Side-chain replacements in a minibinder against FlgC

The target was FlgC, a rod protein of the bacterial flagellar basal body: MRIGSLADAMRYSATGLTAERSRMDVISTNLANANSIARKGEEGYRRRLVSLTSTESGVAIESIKPDMKTAFQEKYEPGHDYANDRGYITMSNIDPISEMVDMIGASRAYEANIAAFNTAKGMQNSALQIGKA

The starting design was an 84-residue minibinder: SQMEVKITQLLISIRHKYIKENEHSGQPELLDRLKKLVKQLEEQNEKFKKKVDAGDPTAPDDYQKALDLLEQIVAVIKKMRANQ

In silico complex, binder last:
């Protein structure tokens, strides 16, 4: 096992940790805004979509973009201060169930990157000990 | 830790969206199961928090148990939606 290959594996796993932590932060922000109510005449809060990409140097966030495809949730609340002329309030386009699923996935990917990093680190340490005799 | 805070935020959202709004949904068995799972997740998250605060190296195991409970919660919510 080459020491440079182990260093590359450790670096790759470390980039995955950073990327998945950022993804979890975006998911958490989506969840925090899921029940927000838009002021009259304004759009609801749009779900943020995170794309990750893999390169030879590691995992990175490719983009964080608003979800322009999913329609806003509307709720009939005619007594609400933010209700429109038809009696409807506009909420976000965030489905908390979908965000929970994404959070579970991101969390498990984060833990897998920790395990991969620690494995590579242990193998690197073992390789260095062999060289020291 | 940041992970404990995220679970707490999920619990607040689940109680508001899926328990309170469905109290009269006509699905008492599913609602009861959801309430029990939410209570279990809350208790598991408190165990996780205590281990993180103590620096206990087994805290990640408790976090994985919390994620398993969250998966069960999601499954129940999906059933409640499918029945509506």
């Amino acid at each position: 096992m080459r020491i440079g290959s182990l260093a590359d594996a450790m670096r790759y796993s470390a980039t995955g940790l950073t990327a998945e932590r950022s993804r979890m932060d975006v998911i958490s922000t989506n969840l925090a805004n899921a029940n927000s109510i838009a002021r009259k005449g304004e759009e609801g809060y749009r779900r943020r979509l995170v794309s990750l990409t893999s390169t030879e140097s590691g995992v990175a966030i490719e983009s964080i973009k608003p979800d322009m495809k999913t329609a806003f949730q509307e709720k009939y609340e005619p007594g609400h201060d933010y209700a429109n002329d038809r009696g409807y309030i506009t909420m976000s386009n965030i489905d908390p169930i979908s965000e929970m699923v994404d959070m579970i996935g991101a969390s498990r990917a984060y833990e897998a990157n920790i395990a991969a990093f620690n494995t590579a680190k242990g193998m690197q340490n073992s390789a260095l000990q062999i060289g020291k005799a | 830790s940041q992970m404990e805070v995220k679970i707490t935020q999920l619990l607040i959202s689940i109680r508001h969206k899926y328990i309170k709004e469905n109290e009269h949904s006509g699905q008492p068995e599913l609602l009861d199961r959801l309430k029990k799972l939410v209570k279990q997740l809350e208790e598991q998250n408190e165990k996780f928090k205590k281990k993180v605060d103590a620096g206990d190296p087994t805290a990640p195991d408790d976090y994985q148990k919390a994620l398993d409970l969250l998966e069960q919660i999601v499954a129940v919510i999906k059933k409640m939606r499918a029945n509506q």

The site on FlgC was mostly helical. It offered nonpolar surface at Met24, Leu31, Ile97, Met100, Met103 and Ile104, along with charges at Asp25, Asp95, Arg108 and Glu111. The binder faced it with helices 1 and 3. All structures and effects on binding described here were computed, so they are plausible estimates and not measurements. Each round was built on, and compared with, the best design so far, called the reference.

Round 1. The replacements D68F and E71R, in helix 3, gave a large predicted loss. In the starting design, binder Asp68 and Glu71 formed salt bridges with target Arg108, and Glu71 also lay against target Ile104. The variant could not be placed reliably on FlgC. Removing both acids and setting a positive charge beside an arginine probably turned attraction into repulsion.

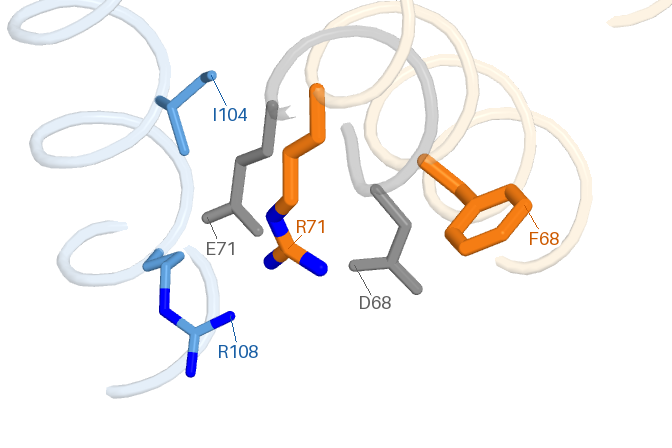
E71R and D68F are shown with target Ile104 and Arg108, with old side chains in gray, new ones in orange and target residues in blue. Dashes in these pictures mark polar contacts in a single prediction; some don't hold up in repeat predictions, and the text doesn't count them.

Round 2. S13W with R81N was predicted to be neutral, and the reference stayed. In helix 1, Ser13 only grazed target Asn35 and Pro96, whereas tryptophan rested against both and against Ala34. In helix 3, asparagine lost the salt bridge from Arg81 to target Asp95 and most of the contact with Ile97. The changes may have cancelled, or each may have mattered little.

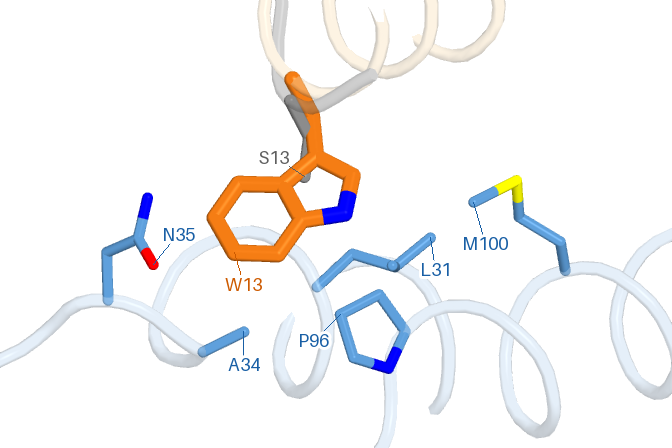
S13W is shown with target Ala34, Asn35 and Pro96.

Round 3. K6M with L67A ranked worse. Lys6, in helix 1, had lain along target Met24, Ser28 and Met103 and paired with Asp25, while Leu67, in helix 3, had covered target Ser107 and Arg108. No dependable binding mode emerged. Methionine cannot form a salt bridge and alanine offers little surface, so either replacement could have contributed.

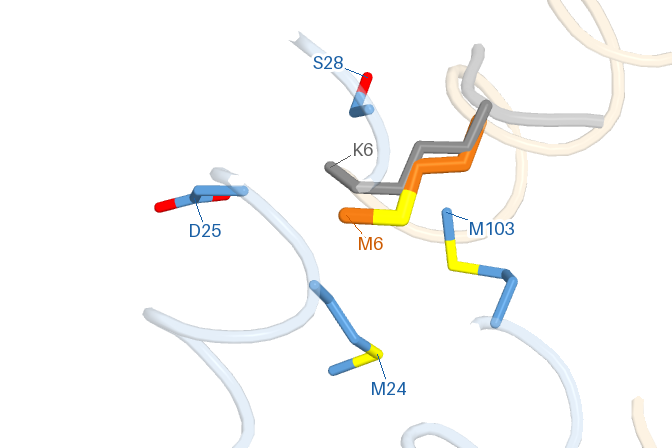
K6M is shown among target Met24, Asp25, Ser28 and Met103.

Round 4. V74H with R81Y was predicted to be severely damaging. In helix 3, Val74 had touched target Met100, and Arg81 had paired with target Asp95. The variant's position was uncertain, but a larger, polar histidine plausibly suited the nonpolar patch poorly, and tyrosine could not supply the arginine's charge.

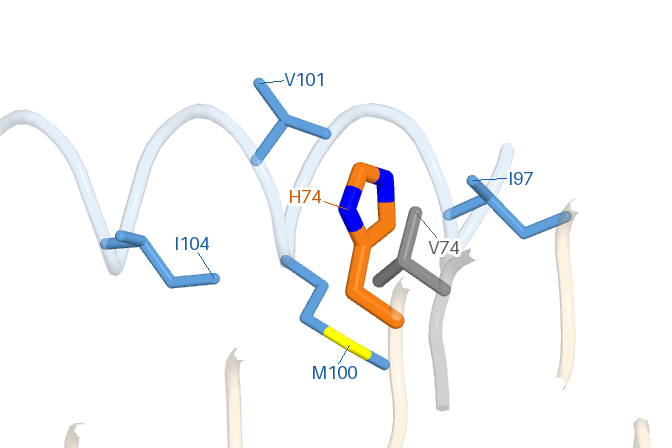
V74H is shown with target Ile97, Met100, Val101 and Ile104.

Round 5. I77V and R81M were predicted to be tolerated, with no gain, and were not kept. Valine preserved the contact of binder Ile77, in helix 3, with target Ile97. Methionine made no lasting contact, and binder Lys6 lost its packing against target Met24. As in round 2, the salt bridge to target Asp95 appeared dispensable.

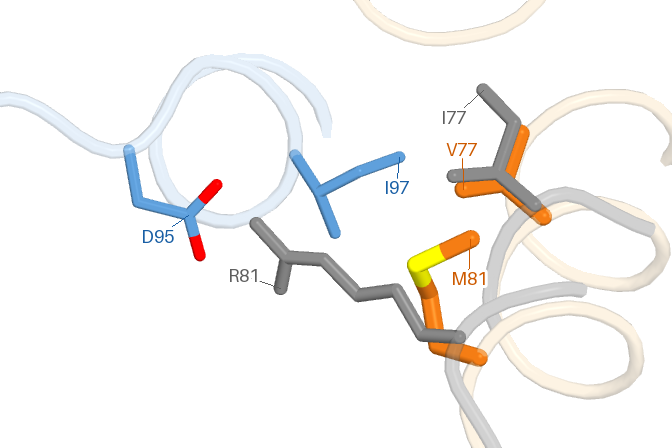
R81M and I77V are shown beside target Asp95 and Ile97.

Round 6. I14L with L70Y was predicted to weaken binding. Ile14 of helix 1 and Leu70 of helix 3 had converged on target Met100, with Leu70 also reaching target Ile104. The variant gave no trustworthy complex. Altered branching or a bulky aromatic ring may have disturbed a close fit.

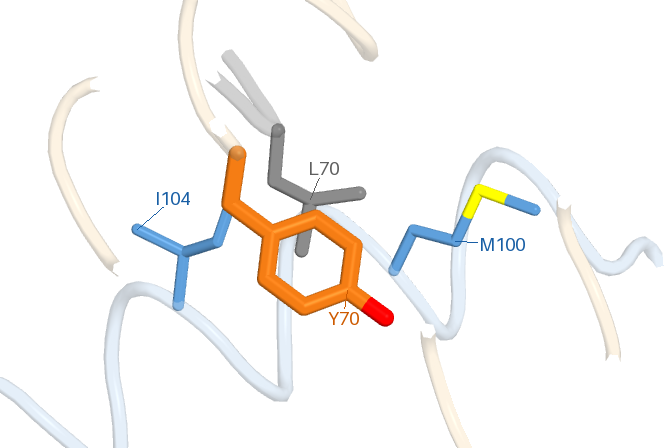
L70Y is shown with target Met100 and Ile104.

Round 7. I14W with L67Q brought a predicted loss. Binder Ile14 had packed against target Met100, and binder Leu67 against target Ser107 and Arg108; the new contacts could not be assigned. Tryptophan may have been too large, or glutamine too polar to stand in for leucine.

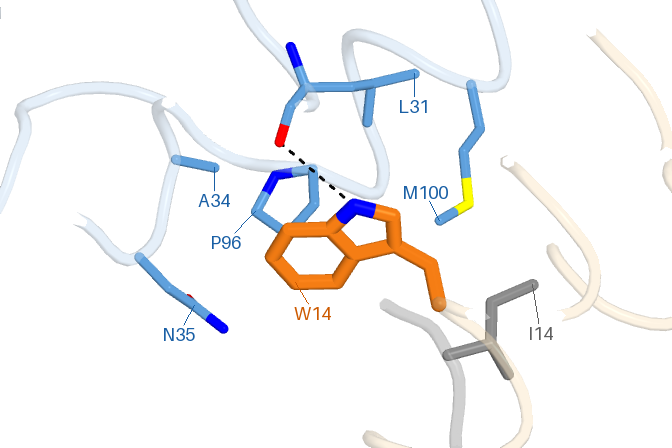
I14W is shown near target Leu31, Pro96 and Met100.

Round 8. K6R with L70K was predicted to be deleterious. Arginine retained the positive charge that had paired with target Asp25, whereas lysine put a charge where binder Leu70 had met target Met100 and Ile104. The cost of burying that charge seemed the likelier cause, although there was no reliable arrangement to inspect.

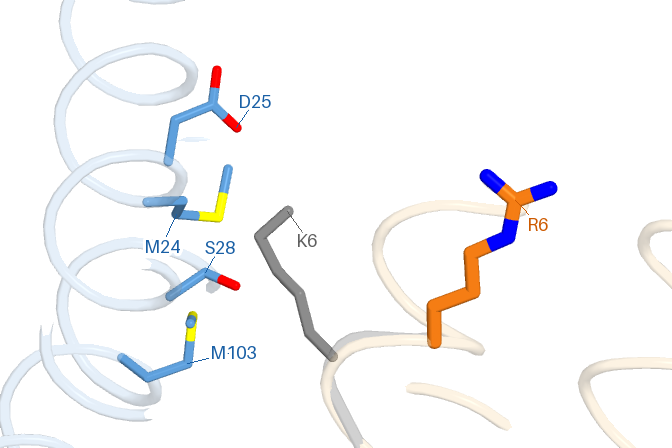
K6R, laid onto the earlier design's pose, is shown with target Met24, Asp25, Ser28 and Met103.

Round 9. K6Q with P60K ranked level with the reference and was set aside. Glutamine still touched target Met24 and Met103, and exchanged the salt bridge to Asp25 for a hydrogen bond. In helix 3, Pro60 had only brushed target Glu111, and lysine found no stable partner. Binder position 6 therefore seemed not to require a charge.

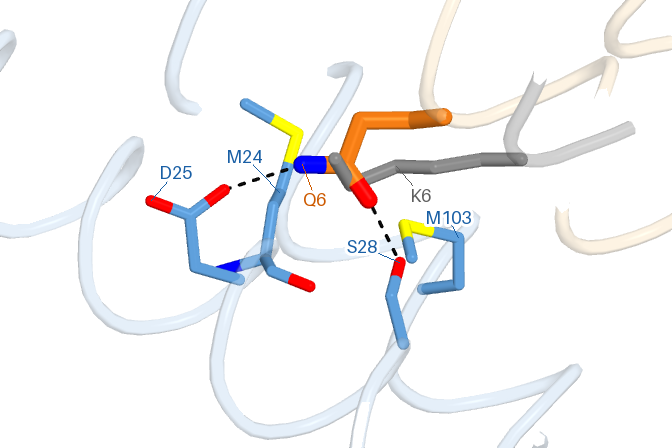
K6Q is shown with target Met24, Asp25, Ser28 and Met103.

Round 10. L70D with E71I ranked far worse. Binder Leu70 had covered target Met100 and Ile104, and binder Glu71 had paired with target Arg108. The model found no convincing placement. The replacements reversed the local chemical pattern, presumably leaving an acid against nonpolar surface and a hydrocarbon beside a charge.

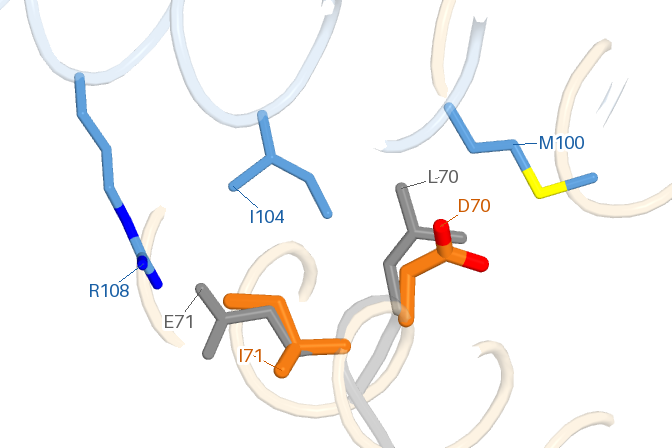
E71I and L70D, laid onto the earlier design's pose, are shown with target Met100, Ile104 and Arg108.

Round 11. E71M with R81Y was predicted to be damaging. The replacements removed the charges that had paired with target Arg108 and Asp95, and the binding mode became uncertain. Since binder Arg81 had been replaceable in rounds 2 and 5, suspicion fell on the loss of Glu71. However, both variants carrying Tyr81 fared poorly, so the tyrosine could not be cleared.

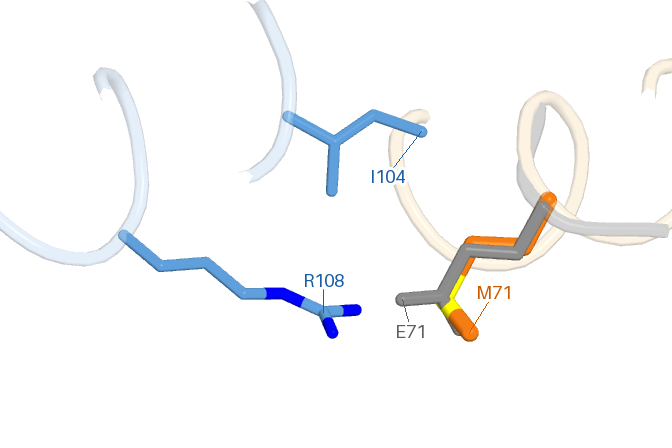
E71M is shown beside target Ile104 and Arg108.

Round 12. H16F and K17R, in helix 1, were predicted to be neutral and were not carried forward. Phenylalanine lost the faint contact of His16 with target Asn35. Lys17 had skimmed target Asn35 and Gln73, whereas arginine hydrogen-bonded to Gln73 and leaned on Pro96. Elsewhere, binder Leu10 reached target Met100 and binder Gln64 hydrogen-bonded to target Glu111. The added contacts did not translate into a better rank.

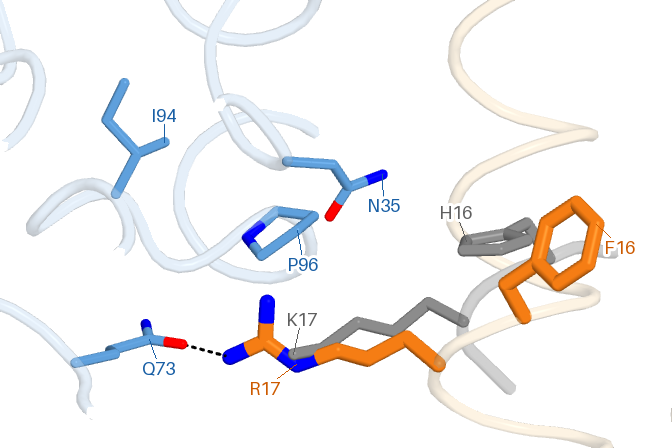
K17R and H16F are shown with target Asn35, Gln73 and Pro96.

Round 13. K6N with Y63L was predicted to be beneficial, and this variant became the reference. Asparagine gave up the lysine's contacts with target Met24 and Asp25, but hydrogen-bonded to Ser28 while staying against Ser28 and Met103. In helix 3, Tyr63 had packed and hydrogen-bonded at target Ser107, whereas leucine merely grazed target Glu111. Binder Leu10 gained contact with target Met100. The smaller side chains may have let the helices settle more comfortably, but neither replacement could be credited alone.

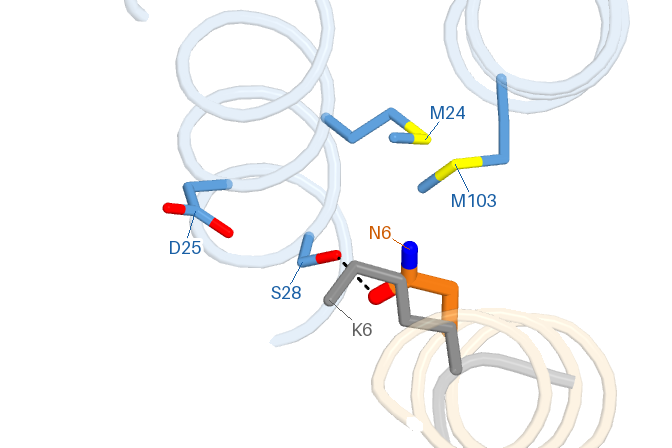
K6N is shown among target Met24, Asp25, Ser28 and Met103.

Round 14. N6S with V74L ranked worse than the new reference. Serine kept the hydrogen bond to target Ser28 but lost the packing on Ser28 and Met103. Leucine extended the valine's contact with target Met100 to Ile97 and Val101. Either the lost packing outweighed this addition, or the larger side chain crowded the interface.

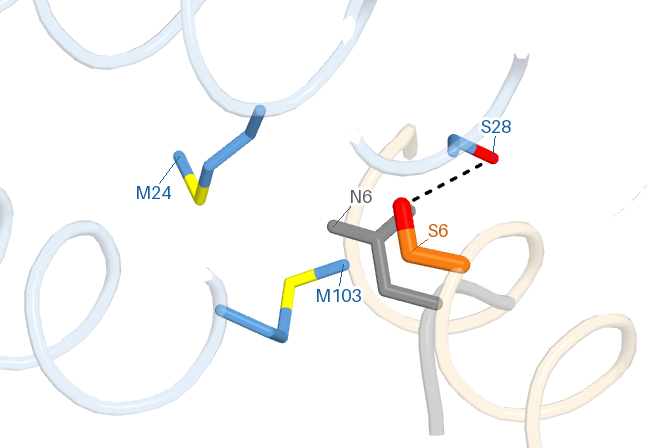
N6S is shown with target Met24, Ser28 and Met103.

Round 15. Q64I with I77T gave a predicted loss. In helix 3, Gln64 had lightly touched target Arg108 and Glu111, whereas isoleucine held no contact. Threonine still met target Ile97, and binder Lys17 lost a hydrogen bond to target Gln73. A hydroxyl beside nonpolar Ile97 may have been costly, given that similarly sized valine had been tolerated in round 5.

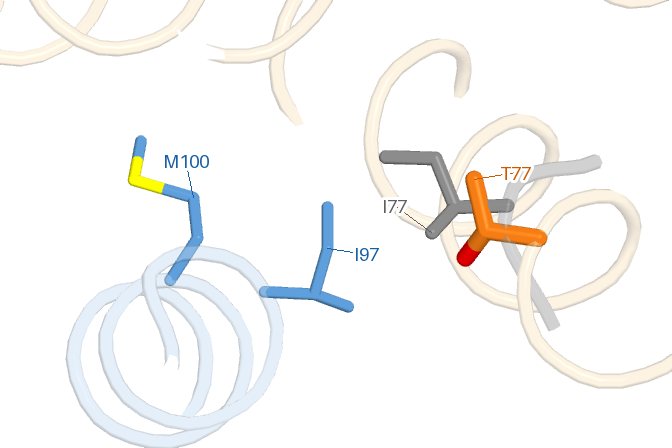
I77T is shown beside target Ile97 and Met100.

Round 16. S13Y with V74M was predicted to weaken binding greatly. Binder Ser13 had scarcely reached target Asn35 and Pro96, binder Val74 had sat against target Met100, and the variant had no credible docked position. Position 13 had accepted tryptophan in round 2, whereas every variant enlarging Val74 had ranked lower. This suggested limited room at position 74, although it was never changed alone.

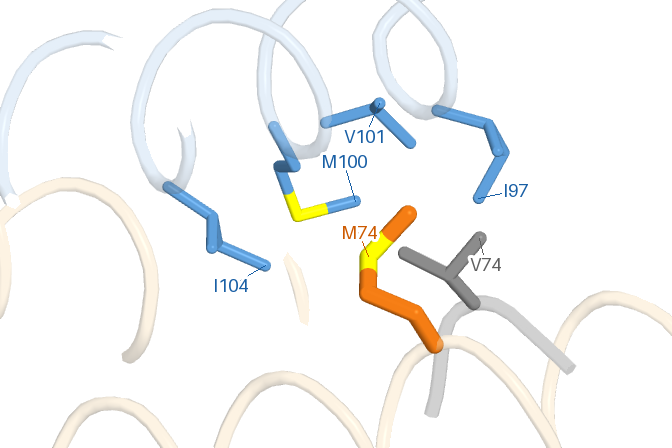
V74M is shown with target Ile97, Met100, Val101 and Ile104.

Round 17. N6H with L67F was predicted to be deleterious. Histidine packed against target Met24, Ser28 and Met103 and hydrogen-bonded to Asp25 instead of Ser28. Binder Leu67 had spanned target Ile104, Ser107 and Arg108, but phenylalanine touched only Ser107. The rigid ring probably fitted less well, though the histidine may also have contributed.

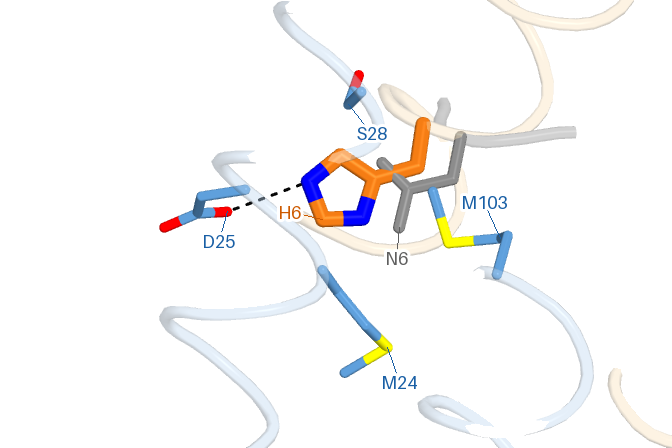
N6H is shown among target Met24, Asp25, Ser28 and Met103.

Round 18. E4Q with I77L gave a large predicted gain, and both were kept. Position 4, in helix 1, had no persistent target contact before or after. Binder Ile77 had packed against target Ile97, and leucine reached Met100 as well. Binder Lys17 gained a hydrogen bond to target Asn35, while binder Asn6 lost its bond to target Ser28 and binder Leu10 left target Leu31 and Met100. Leucine's branching and helix preference offered a plausible explanation, but these mixed changes did not fully account for the size of the gain, and an indirect effect of E4Q remained possible.

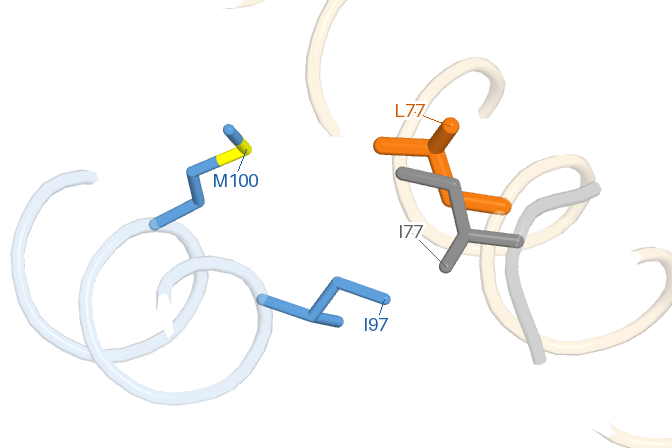
I77L is shown beside target Ile97 and Met100.

The best design carried E4Q, K6N, Y63L and I77L. It ranked far better than the start, and its interface was predicted with confidence. Its sequence was: SQMQVNITQLLISIRHKYIKENEHSGQPELLDRLKKLVKQLEEQNEKFKKKVDAGDPTAPDDLQKALDLLEQIVAVLKKMRANQ

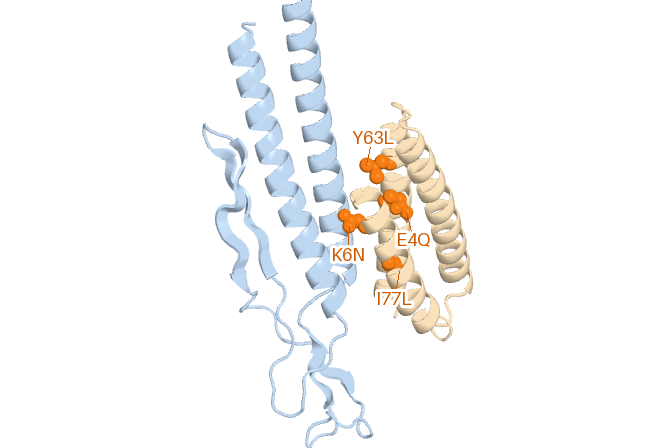
The whole final complex is shown with the target in pale blue, the binder in pale orange and side chains that differ from the start as orange spheres.

Overall, the predictions favored a closely fitted nonpolar face against target Ile97, Met100 and Ile104. Binder Ile14, Tyr18, Leu70, Val74 and Leu77 supplied it, with compact valine at 74 and leucine at 77 in the best combination, and Leu67 extended it to target Ser107 and Arg108. They also favored keeping acids at binder positions 68 and 71, opposite target Arg108. Near target Met103 and Glu111, they preferred binder Asn6 and Leu63, as a pair, to the longer lysine and tyrosine. The salt bridge from binder Arg81 seemed optional, and extra contacts from positions 13 and 17 brought no evident benefit.

The predictions disfavored variants with charge or aromatic bulk at binder position 70, larger residues at 74, a polar residue at 77, replacement of Ile14 or Leu67, or loss of the acid at 71. Because all replacements came in pairs, each of these preferences remained an inference.